A minibinder for ribonuclease 3, one mutation at a time

We start with a minibinder of 68 residues that lays two helices against its target, ribonuclease 3 from Bacteroidota.

The target sequence is: MGFYPDRIDLYQEALTHRSSSIRSNSGKWVNNERLEFLGDAILDAIVADILYKKFENKKEGFLTSTRSRIVQRETLNKIAIEIGIDKIITSSTRNLAHNTNIYGDALEALIGAIYLDQGYRVAKSFVFETLIKQHINIDTVLKSEVDFKSRLIEWGQKYKIDVGFEVTDSSYDEQNNPIFESRVIVGGMDLGSGKGYSKKESHQKAAKKAIKKLRNDNELLEKLFEKGNSESSETSGQEEENVQIEI

The starting binder is: SDEAEDAAELAFAQKMLGLLAILREKEDNGQELSVPQKKFRKIARAMLKDYRKRMKRKKKERAKRRQQ

Modelled complex:
Amino acid sequence: MGFYPDRIDLYQEALTHRSSSIRSNSGKWVNNERLEFLGDAILDAIVADILYKKFENKKEGFLTSTRSRIVQRETLNKIAIEIGIDKIITSSTRNLAHNTNIYGDALEALIGAIYLDQGYRVAKSFVFETLIKQHINIDTVLKSEVDFKSRLIEWGQKYKIDVGFEVTDSSYDEQNNPIFESRVIVGGMDLGSGKGYSKKESHQKAAKKAIKKLRNDNELLEKLFEKGNSESSETSGQEEENVQIEI
Amino acid sequence: SDEAEDAAELAFAQKMLGLLAILREKEDNGQELSVPQKKFRKIARAMLKDYRKRMKRKKKERAKRRQQ
Repeated sequence: MGFYPDRIDLYQEALTHRSSSIRSNSGKWVNNERLEFLGDAILDAIVADILYKKFENKKEGFLTSTRSRIVQRETLNKIAIEIGIDKIITSSTRNLAHNTNIYGDALEALIGAIYLDQGYRVAKSFVFETLIKQHINIDTVLKSEVDFKSRLIEWGQKYKIDVGFEVTDSSYDEQNNPIFESRVIVGGMDLGSGKGYSKKESHQKAAKKAIKKLRNDNELLEKLFEKGNSESSETSGQEEENVQIEI
Repeated sequence: SDEAEDAAELAFAQKMLGLLAILREKEDNGQELSVPQKKFRKIARAMLKDYRKRMKRKKKERAKRRQQ
């Protein structure tokens, strides 16, 4: 899909913060606030459009939660800086994104400008490439929202094995995105860790790794079900085979 | 004033040139630009082209006013 900026005044407006409002040739004050208003609505519509079509079997609550994650204020600010909005935005203040929404607001205004200039289809392509494809691993978010944590917890409850999750690290990637790392403890054993752009996602990735280990390592299962030195306790291996099927 | 307008537009143009230089340096160092960076580069280039056109037009209009 081609991208051919045409109405240049829209892009200049999108990159003009309220603190540096300028007077147009028509005598009106020009800044990005009106484009931000439009862009906010267009962004929400585009993300909802994509999520609705991608996740046919998910309920509204999942769609709403996922949309909120994708369009978080800090995510928008980070992406705005990554693409270079911070280098050319016109503003009288130089406070960094830590204390201000200037960059994220400009990104929304830019989306509004693209929508007005190039139409919905081009704006949708821009949002997908900018917010969905590159900075939020949608396949990982989906998998972490679906089953793994719940499946591992339900499996542990069925067999009376403790399952617990712990966030072990919080950091930032090269683009200043928050990253969380979590580990899962199953029956006292550290069976996996995972990283994600939310605590929930990091739990899902940790659970996925633990499930994979439990499916593929019979010696591990034996250790988890070990109840002492009785051989009759060891014959509960037939029940362990059923556990493998259910995971 | 003409001088204030020109200074504001030049400052904006200089910021766009600065962005393009940063992106060029990344490519010269073997780094691949992301798709959103490439699209924003197109916007910056289009704004610079528009700036040059507007400045040429202003120069002609101001010269015409001085002759009248």

Every structure and every verdict on binding here comes from computation, with no experiment behind it.

The binder's first helix runs past target Lys87 and Ile88, and its Lys15 hydrogen bonds to the backbone of target Ile89. The second helix covers more ground. It begins beside target Glu129 and Thr130, sets its Phe40 into a hydrophobic patch around target Ile83 and Ile85, and continues across target Phe3, Tyr11 and Ile8. Each design makes one mutation in the current lead, the best binder so far, and is compared with it.

1. We begin with F12A, in the first helix, where binder Phe12 rests against target Gln12. F12A is likely an improvement, and we carry it forward. Ala12 only grazes target Thr90, while binder Ile43 picks up target Pro5. Perhaps shedding the bulky ring lets the second helix settle more comfortably.

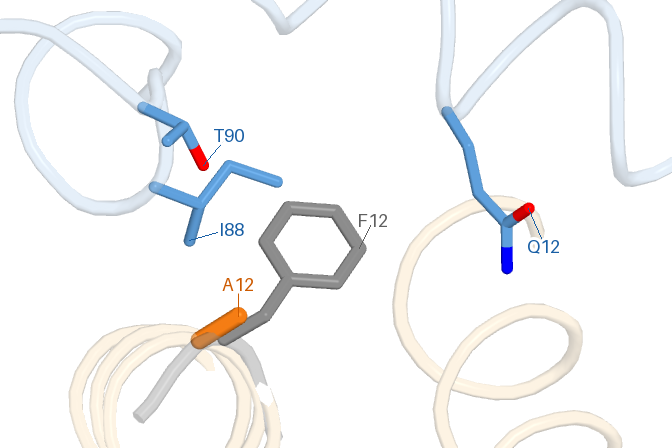
F12A beside target Gln12, Ile88 and Thr90, with the old side chain in gray, the new one in orange and target residues in blue. Only one of the repeated predictions is pictured each time, with dashes for its possible hydrogen bonds; some don't hold up in repeat predictions, and the text doesn't count them.

2. A46I enlarges binder Ala46, which sits in the second helix, just within reach of target Pro5 and Ile8. Owing to A46I, the complex is predicted to weaken sharply, so we keep alanine. The variant has no reliable placement on the target. A plausible reading is that the helix passes too close here to admit a branched side chain.

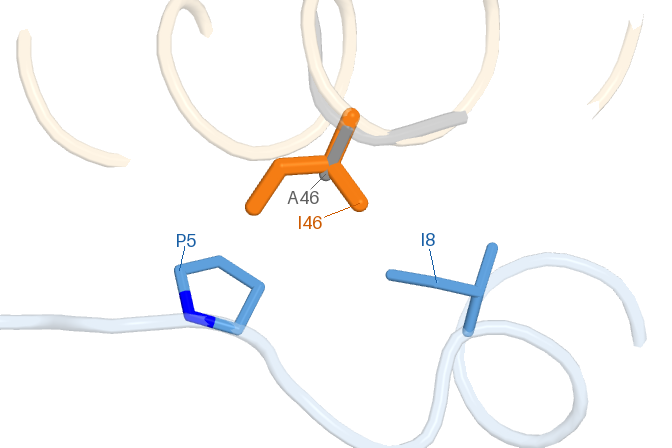
A46I laid onto the earlier design's pose, with target Pro5 and Ile8.

3. F40R replaces the binder ring that nestles among target Leu15, Ile83, Gly84, Ile85, Ile88 and Leu110. The prediction for F40R: a far worse binder, and we leave it behind. No trustworthy arrangement of the complex emerges. Arginine would bring a charge into a greasy patch, probably giving up water with nothing to compensate.

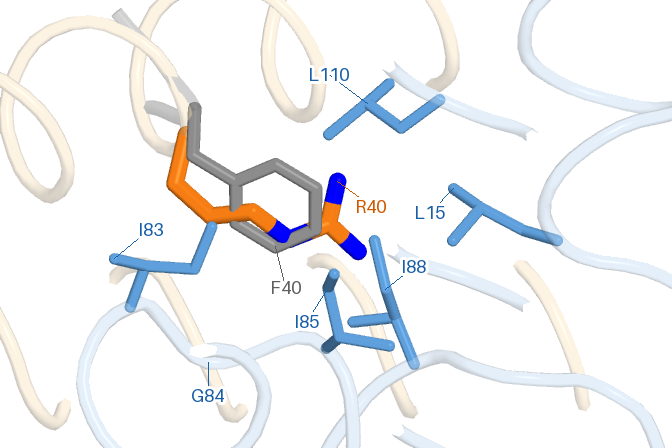
F40R superimposed on the earlier design's pose, among target Leu15, Ile83, Gly84, Ile85, Ile88 and Leu110.

4. V35A trims binder Val35, which leans on target Glu129 at the start of the second helix. Against the target, the V35A form is expected to perform on a par with the current lead, which stays. Alanine hardly reaches Glu129, suggesting that this contact is worth little.

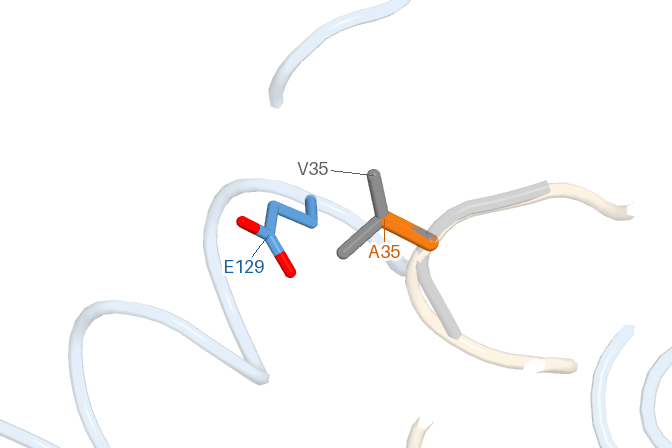
V35A next to target Glu129.

5. M47L takes us farther along that helix, where binder Met47 lies across target Ile8, Tyr11, Gln12 and Leu15. M47L is likely a large setback, and methionine stays. Leucine holds the other partners but loses target Leu15, and binder Ile43 slips off target Pro5. Both side chains are hydrophobic, so shape is the probable issue: methionine is long and flexible, while leucine is shorter and forked.

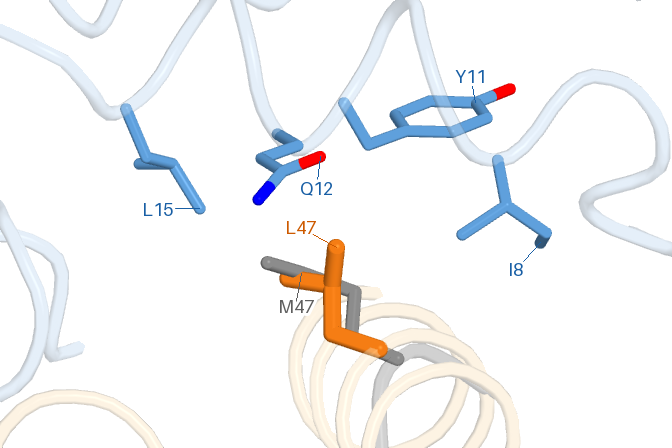
M47L against target Ile8, Tyr11, Gln12 and Leu15.

6. Q37V removes the amide with which binder Gln37 hydrogen bonds to the backbone of target Glu82. With Q37V, the modelled complex holds about as before, and the lead is unchanged. Valine sits against target Ile83 instead, so a small hydrophobic contact may make up for the missing bond.

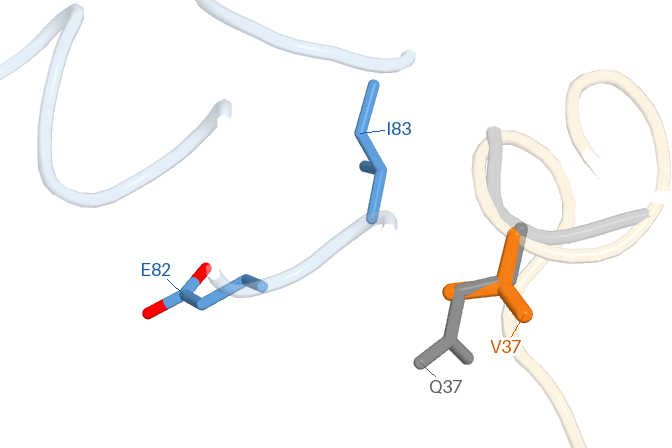
Q37V with target Glu82 and Ile83.

7. K39V changes binder Lys39, whose side chain lies along target Phe3 and Phe126. The computed verdict on K39V: a better binder, and our lead is now F12A/K39V. Valine keeps both aromatic partners. Binder Pro36 gains target Ile83, while binder Lys42 and Ile43 lose target Pro5. The two rings presumably prefer a compact, uncharged neighbor to a flexible, charged one.

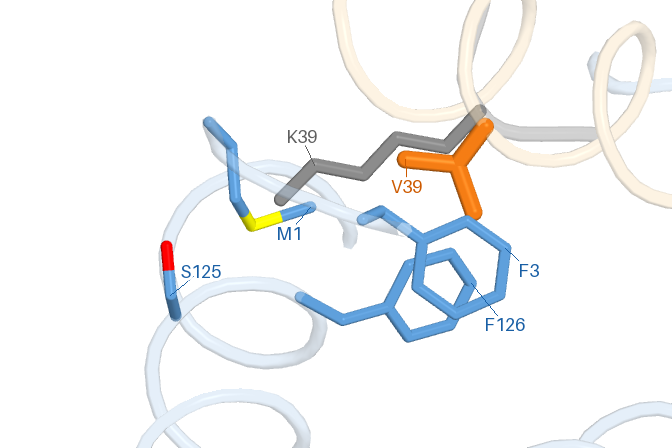
K39V amid target Met1, Phe3, Ser125 and Phe126.

8. A12R puts a long, charged side chain at binder Ala12, which has no consistent target partner in the current lead. The A12R form is predicted to match the lead, and we keep alanine. Arginine only brushes target Gln12, Ile22 and Thr90, and binder Asp50 loses its hydrogen bond to target Gln12. A flexible side chain can probably stay in the solvent here.

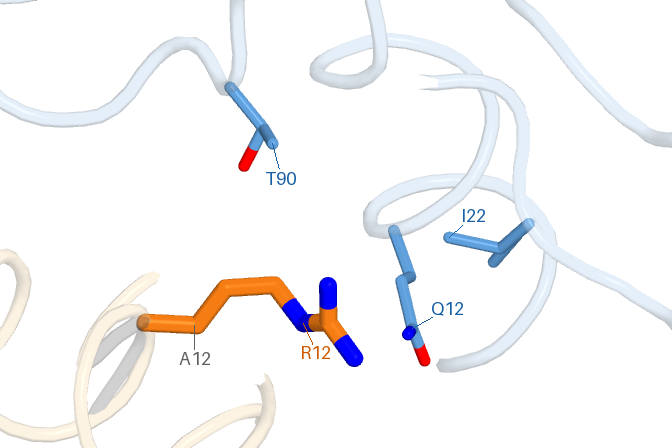
A12R near target Gln12, Ile22 and Thr90.

9. M16Q swaps a polar residue into the first helix, where binder Met16 now makes only glancing contact with target Ile88. M16Q is likely a wash and is not kept. Glutamine does settle against Ile88, but that closer contact brings no evident benefit.

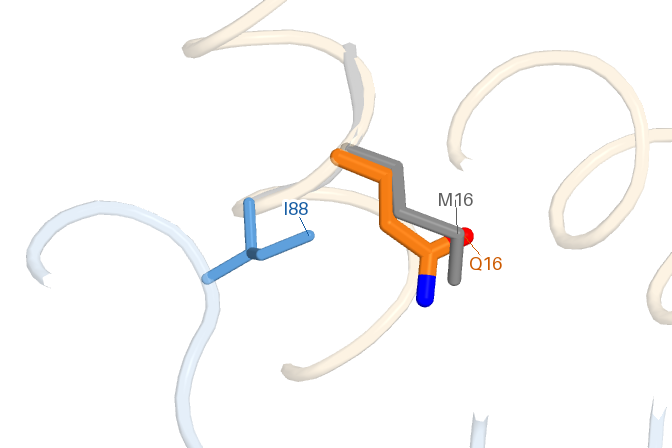
M16Q beside target Ile88.

10. F40Y adds a hydroxyl to binder Phe40, in the patch lined by the target's leucines and isoleucines. Owing to F40Y, the modelled complex weakens, and the lead stands. Tyrosine keeps most of the patch but loses target Gly84. In the first helix, binder Lys15 loses its bond to target Ile89, and binder Leu19 leaves target Lys87. Accommodating a polar tip in this nonpolar site may nudge the whole binder.

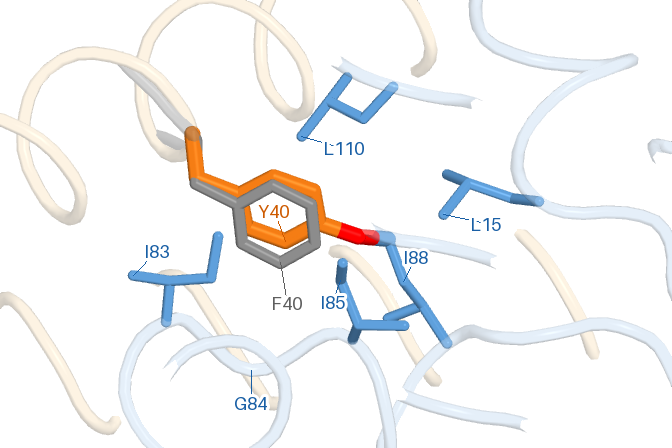
F40Y with the old binder laid onto the new pose, among target Leu15, Ile83, Gly84, Ile85, Ile88 and Leu110.

11. P36G removes the ring of binder Pro36, which touches target Ile83, Phe126, Glu129 and Thr130. For P36G: no predicted change in binding, so proline stays. Glycine merely skims Ile83, Phe126 and Thr130. The contacts don't explain why losing so much packing costs so little.

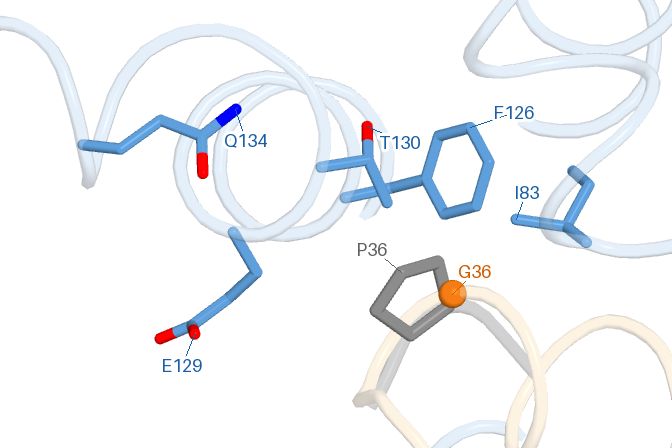
P36G with target Ile83, Phe126, Glu129, Thr130 and Gln134.

12. A46G takes the methyl group off binder Ala46, now resting on target Pro5. The A46G form is expected to perform level with the current lead, and is not adopted. Glycine lightly touches target Ile8, and binder Lys42 takes up contact with Pro5. Together with A46I, this suggests that being small is what matters here.

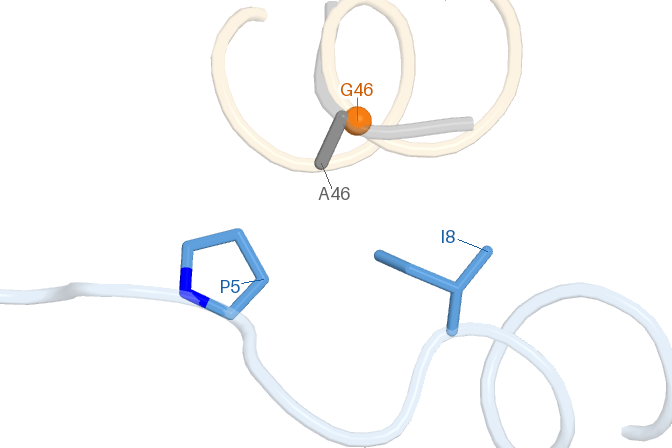
A46G near target Pro5 and Ile8.

13. Q37W puts a large ring at binder Gln37, which bonds to the backbone of target Glu82 and leans on target Ile83. Q37W is likely a setback, so glutamine stays. Tryptophan spreads over target Glu82, Ile83 and Gly84 without the hydrogen bond. Binder Lys42 gains target Pro5, but binder Leu19 and Pro36 lose target Lys87 and Ile83, respectively. Since valine gives up the same bond harmlessly, bulk is the likelier cause.

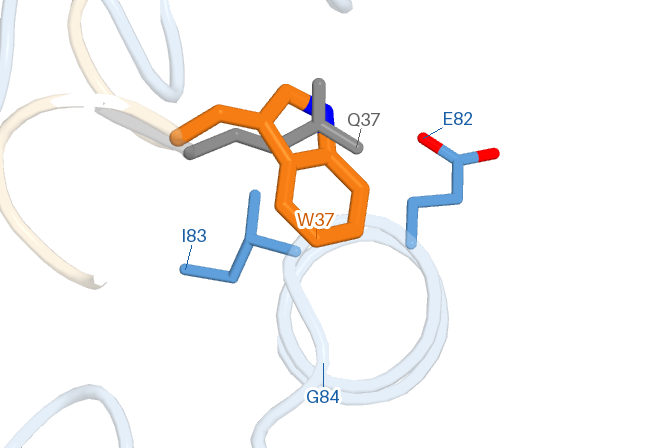
Q37W against target Glu82, Ile83 and Gly84.

14. F40L puts a smaller, aliphatic side chain at binder Phe40, still surrounded by target Leu15, Ile83, Gly84, Ile85, Ile88 and Leu110. Owing to F40L, the complex is predicted to strengthen, and the lead becomes F12A/K39V/F40L. Leucine engages just Ile83, Gly84 and Ile85. Binder Val35 gains target Met1, and binder Lys42 gains target Pro5. Meanwhile binder Gln37 loses its hydrogen bond, and binder Leu19 and Met47 let go of target Lys87 and Tyr11, respectively. Leucine may fit with less strain, though the contacts alone don't account for the gain.

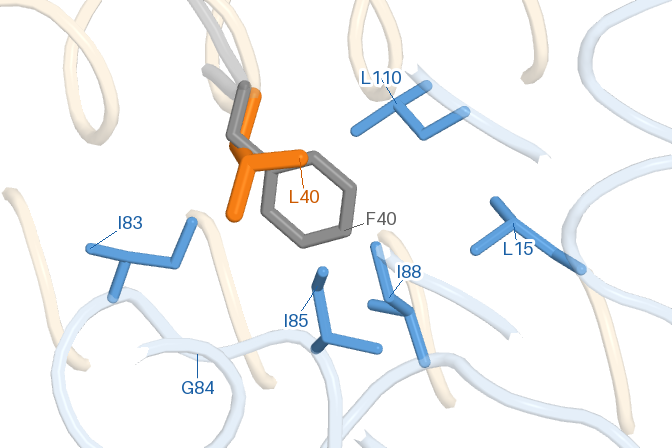
F40L among target Leu15, Ile83, Gly84, Ile85, Ile88 and Leu110.

15. S34N alters the loop between the binder's helices, where Ser34 just reaches target Gln134. For S34N: no change in computed binding, and serine stays. Asparagine makes the same faint contact, as we might expect at the rim of an interface.

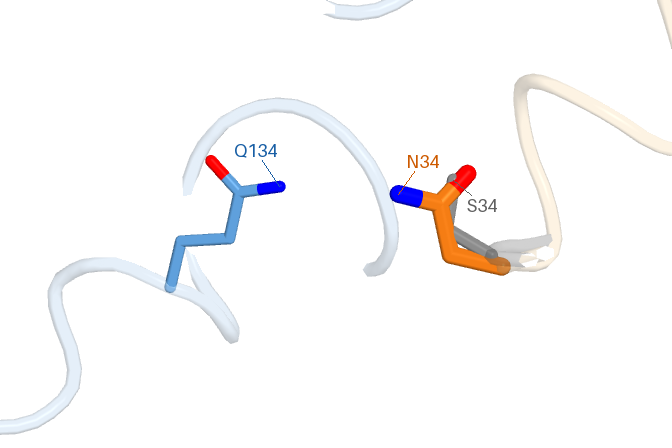
S34N beside target Gln134.

16. P36G comes up again, now alongside Leu40, with binder Pro36 still against target Ile83, Phe126, Glu129 and Thr130. The P36G form is modelled as on a par with the current lead, which we retain. The local contacts fade and binder Val35 loses target Met1. However, binder Leu19 regains target Lys87, binder Gln37 bonds to target Glu82 again, and binder Leu40 reaches target Ile88. These shifts may offset one another.

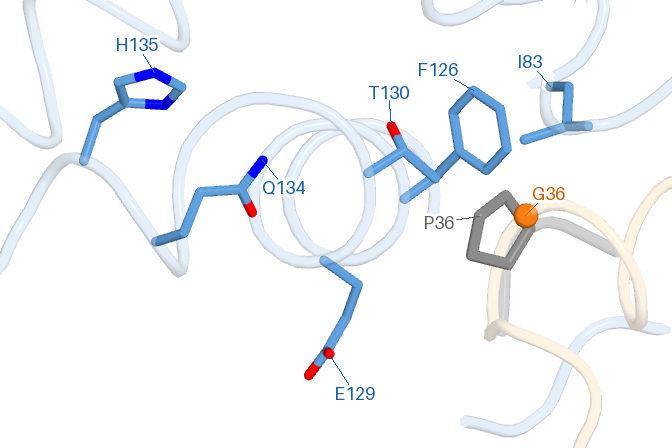
P36G with target Ile83, Phe126, Glu129, Thr130, Gln134 and His135.

17. R54E reverses the charge of binder Arg54, which grazes target Gln12 from far along the second helix. R54E is likely a wash, and we keep arginine. Glutamate finds no lasting partner on the target, so charge seems to matter little here.

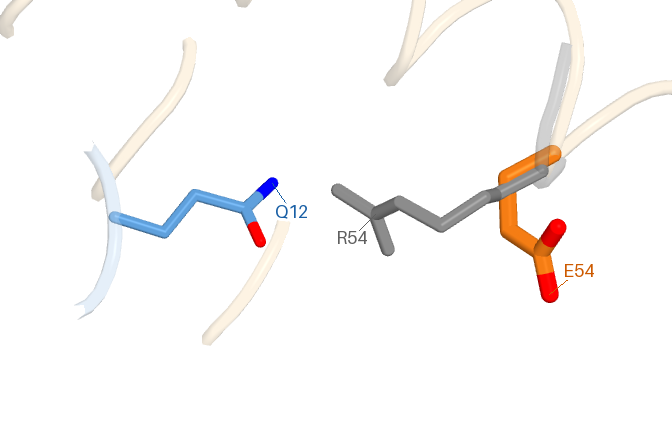
R54E with target Gln12.

18. R54L makes that same binder position hydrophobic, replacing the arginine that skims target Gln12. With R54L, the complex is expected to hold as before, and the lead is unchanged. Leucine also makes no stable contact, which suggests that this position lies outside the working interface.

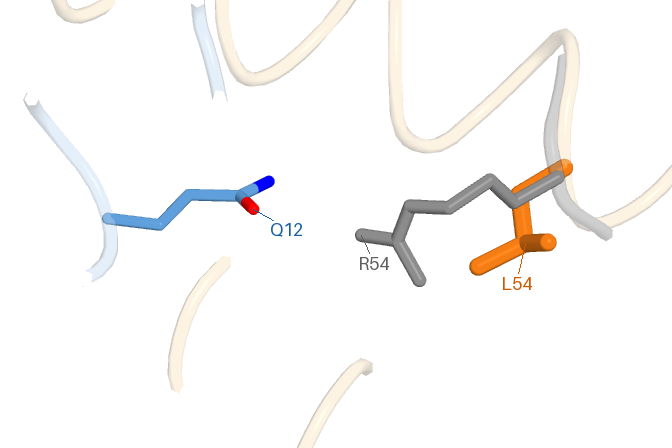
R54L with target Gln12.

The best of the series is therefore design 14, F12A/K39V/F40L. It is predicted to bind far better than the starting design, and its interface is modelled with confidence.

Its sequence is: SDEAEDAAELAAAQKMLGLLAILREKEDNGQELSVPQKVLRKIARAMLKDYRKRMKRKKKERAKRRQQ

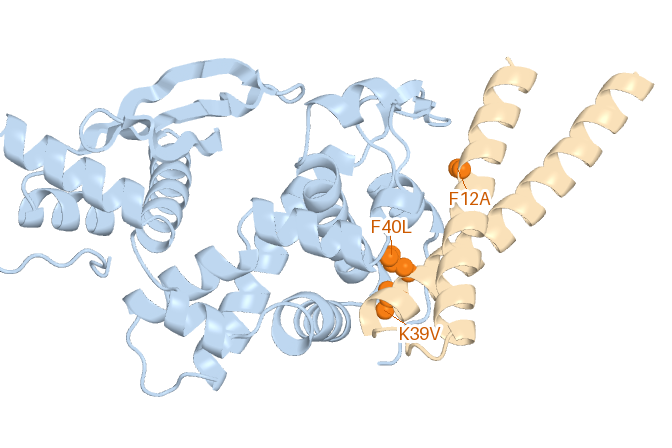
The whole final complex, with the target in pale blue, the binder in pale orange and the side chains of F12A/K39V/F40L as orange spheres.

So what does this target want? The predictions favor a second helix with a hydrophobic face of well-matched shapes. At binder position 40, facing target Ile83, Gly84 and Ile85, they favor leucine over phenylalanine and disfavor tyrosine and especially arginine. At 39 they prefer valine to lysine against target Phe3 and Phe126. At 47 they strongly prefer methionine, which reaches target Leu15, to leucine. At 46, beside target Pro5, they call for something as small as alanine or glycine.

The first helix lies along target Lys87 through Ile89, and its position 12 is predicted to do better with alanine or arginine than with phenylalanine. Binder positions 16, 34, 35, 36 and 54 tolerate the mutations tried, and 37 accepts glutamine or valine. What the predictions tell us to avoid is polarity at 40, a shortened reach at 47, added bulk at 46 and large rings at 12 or 37. On this surface, they appear to reward how well a side chain fits more than how many neighbors it touches.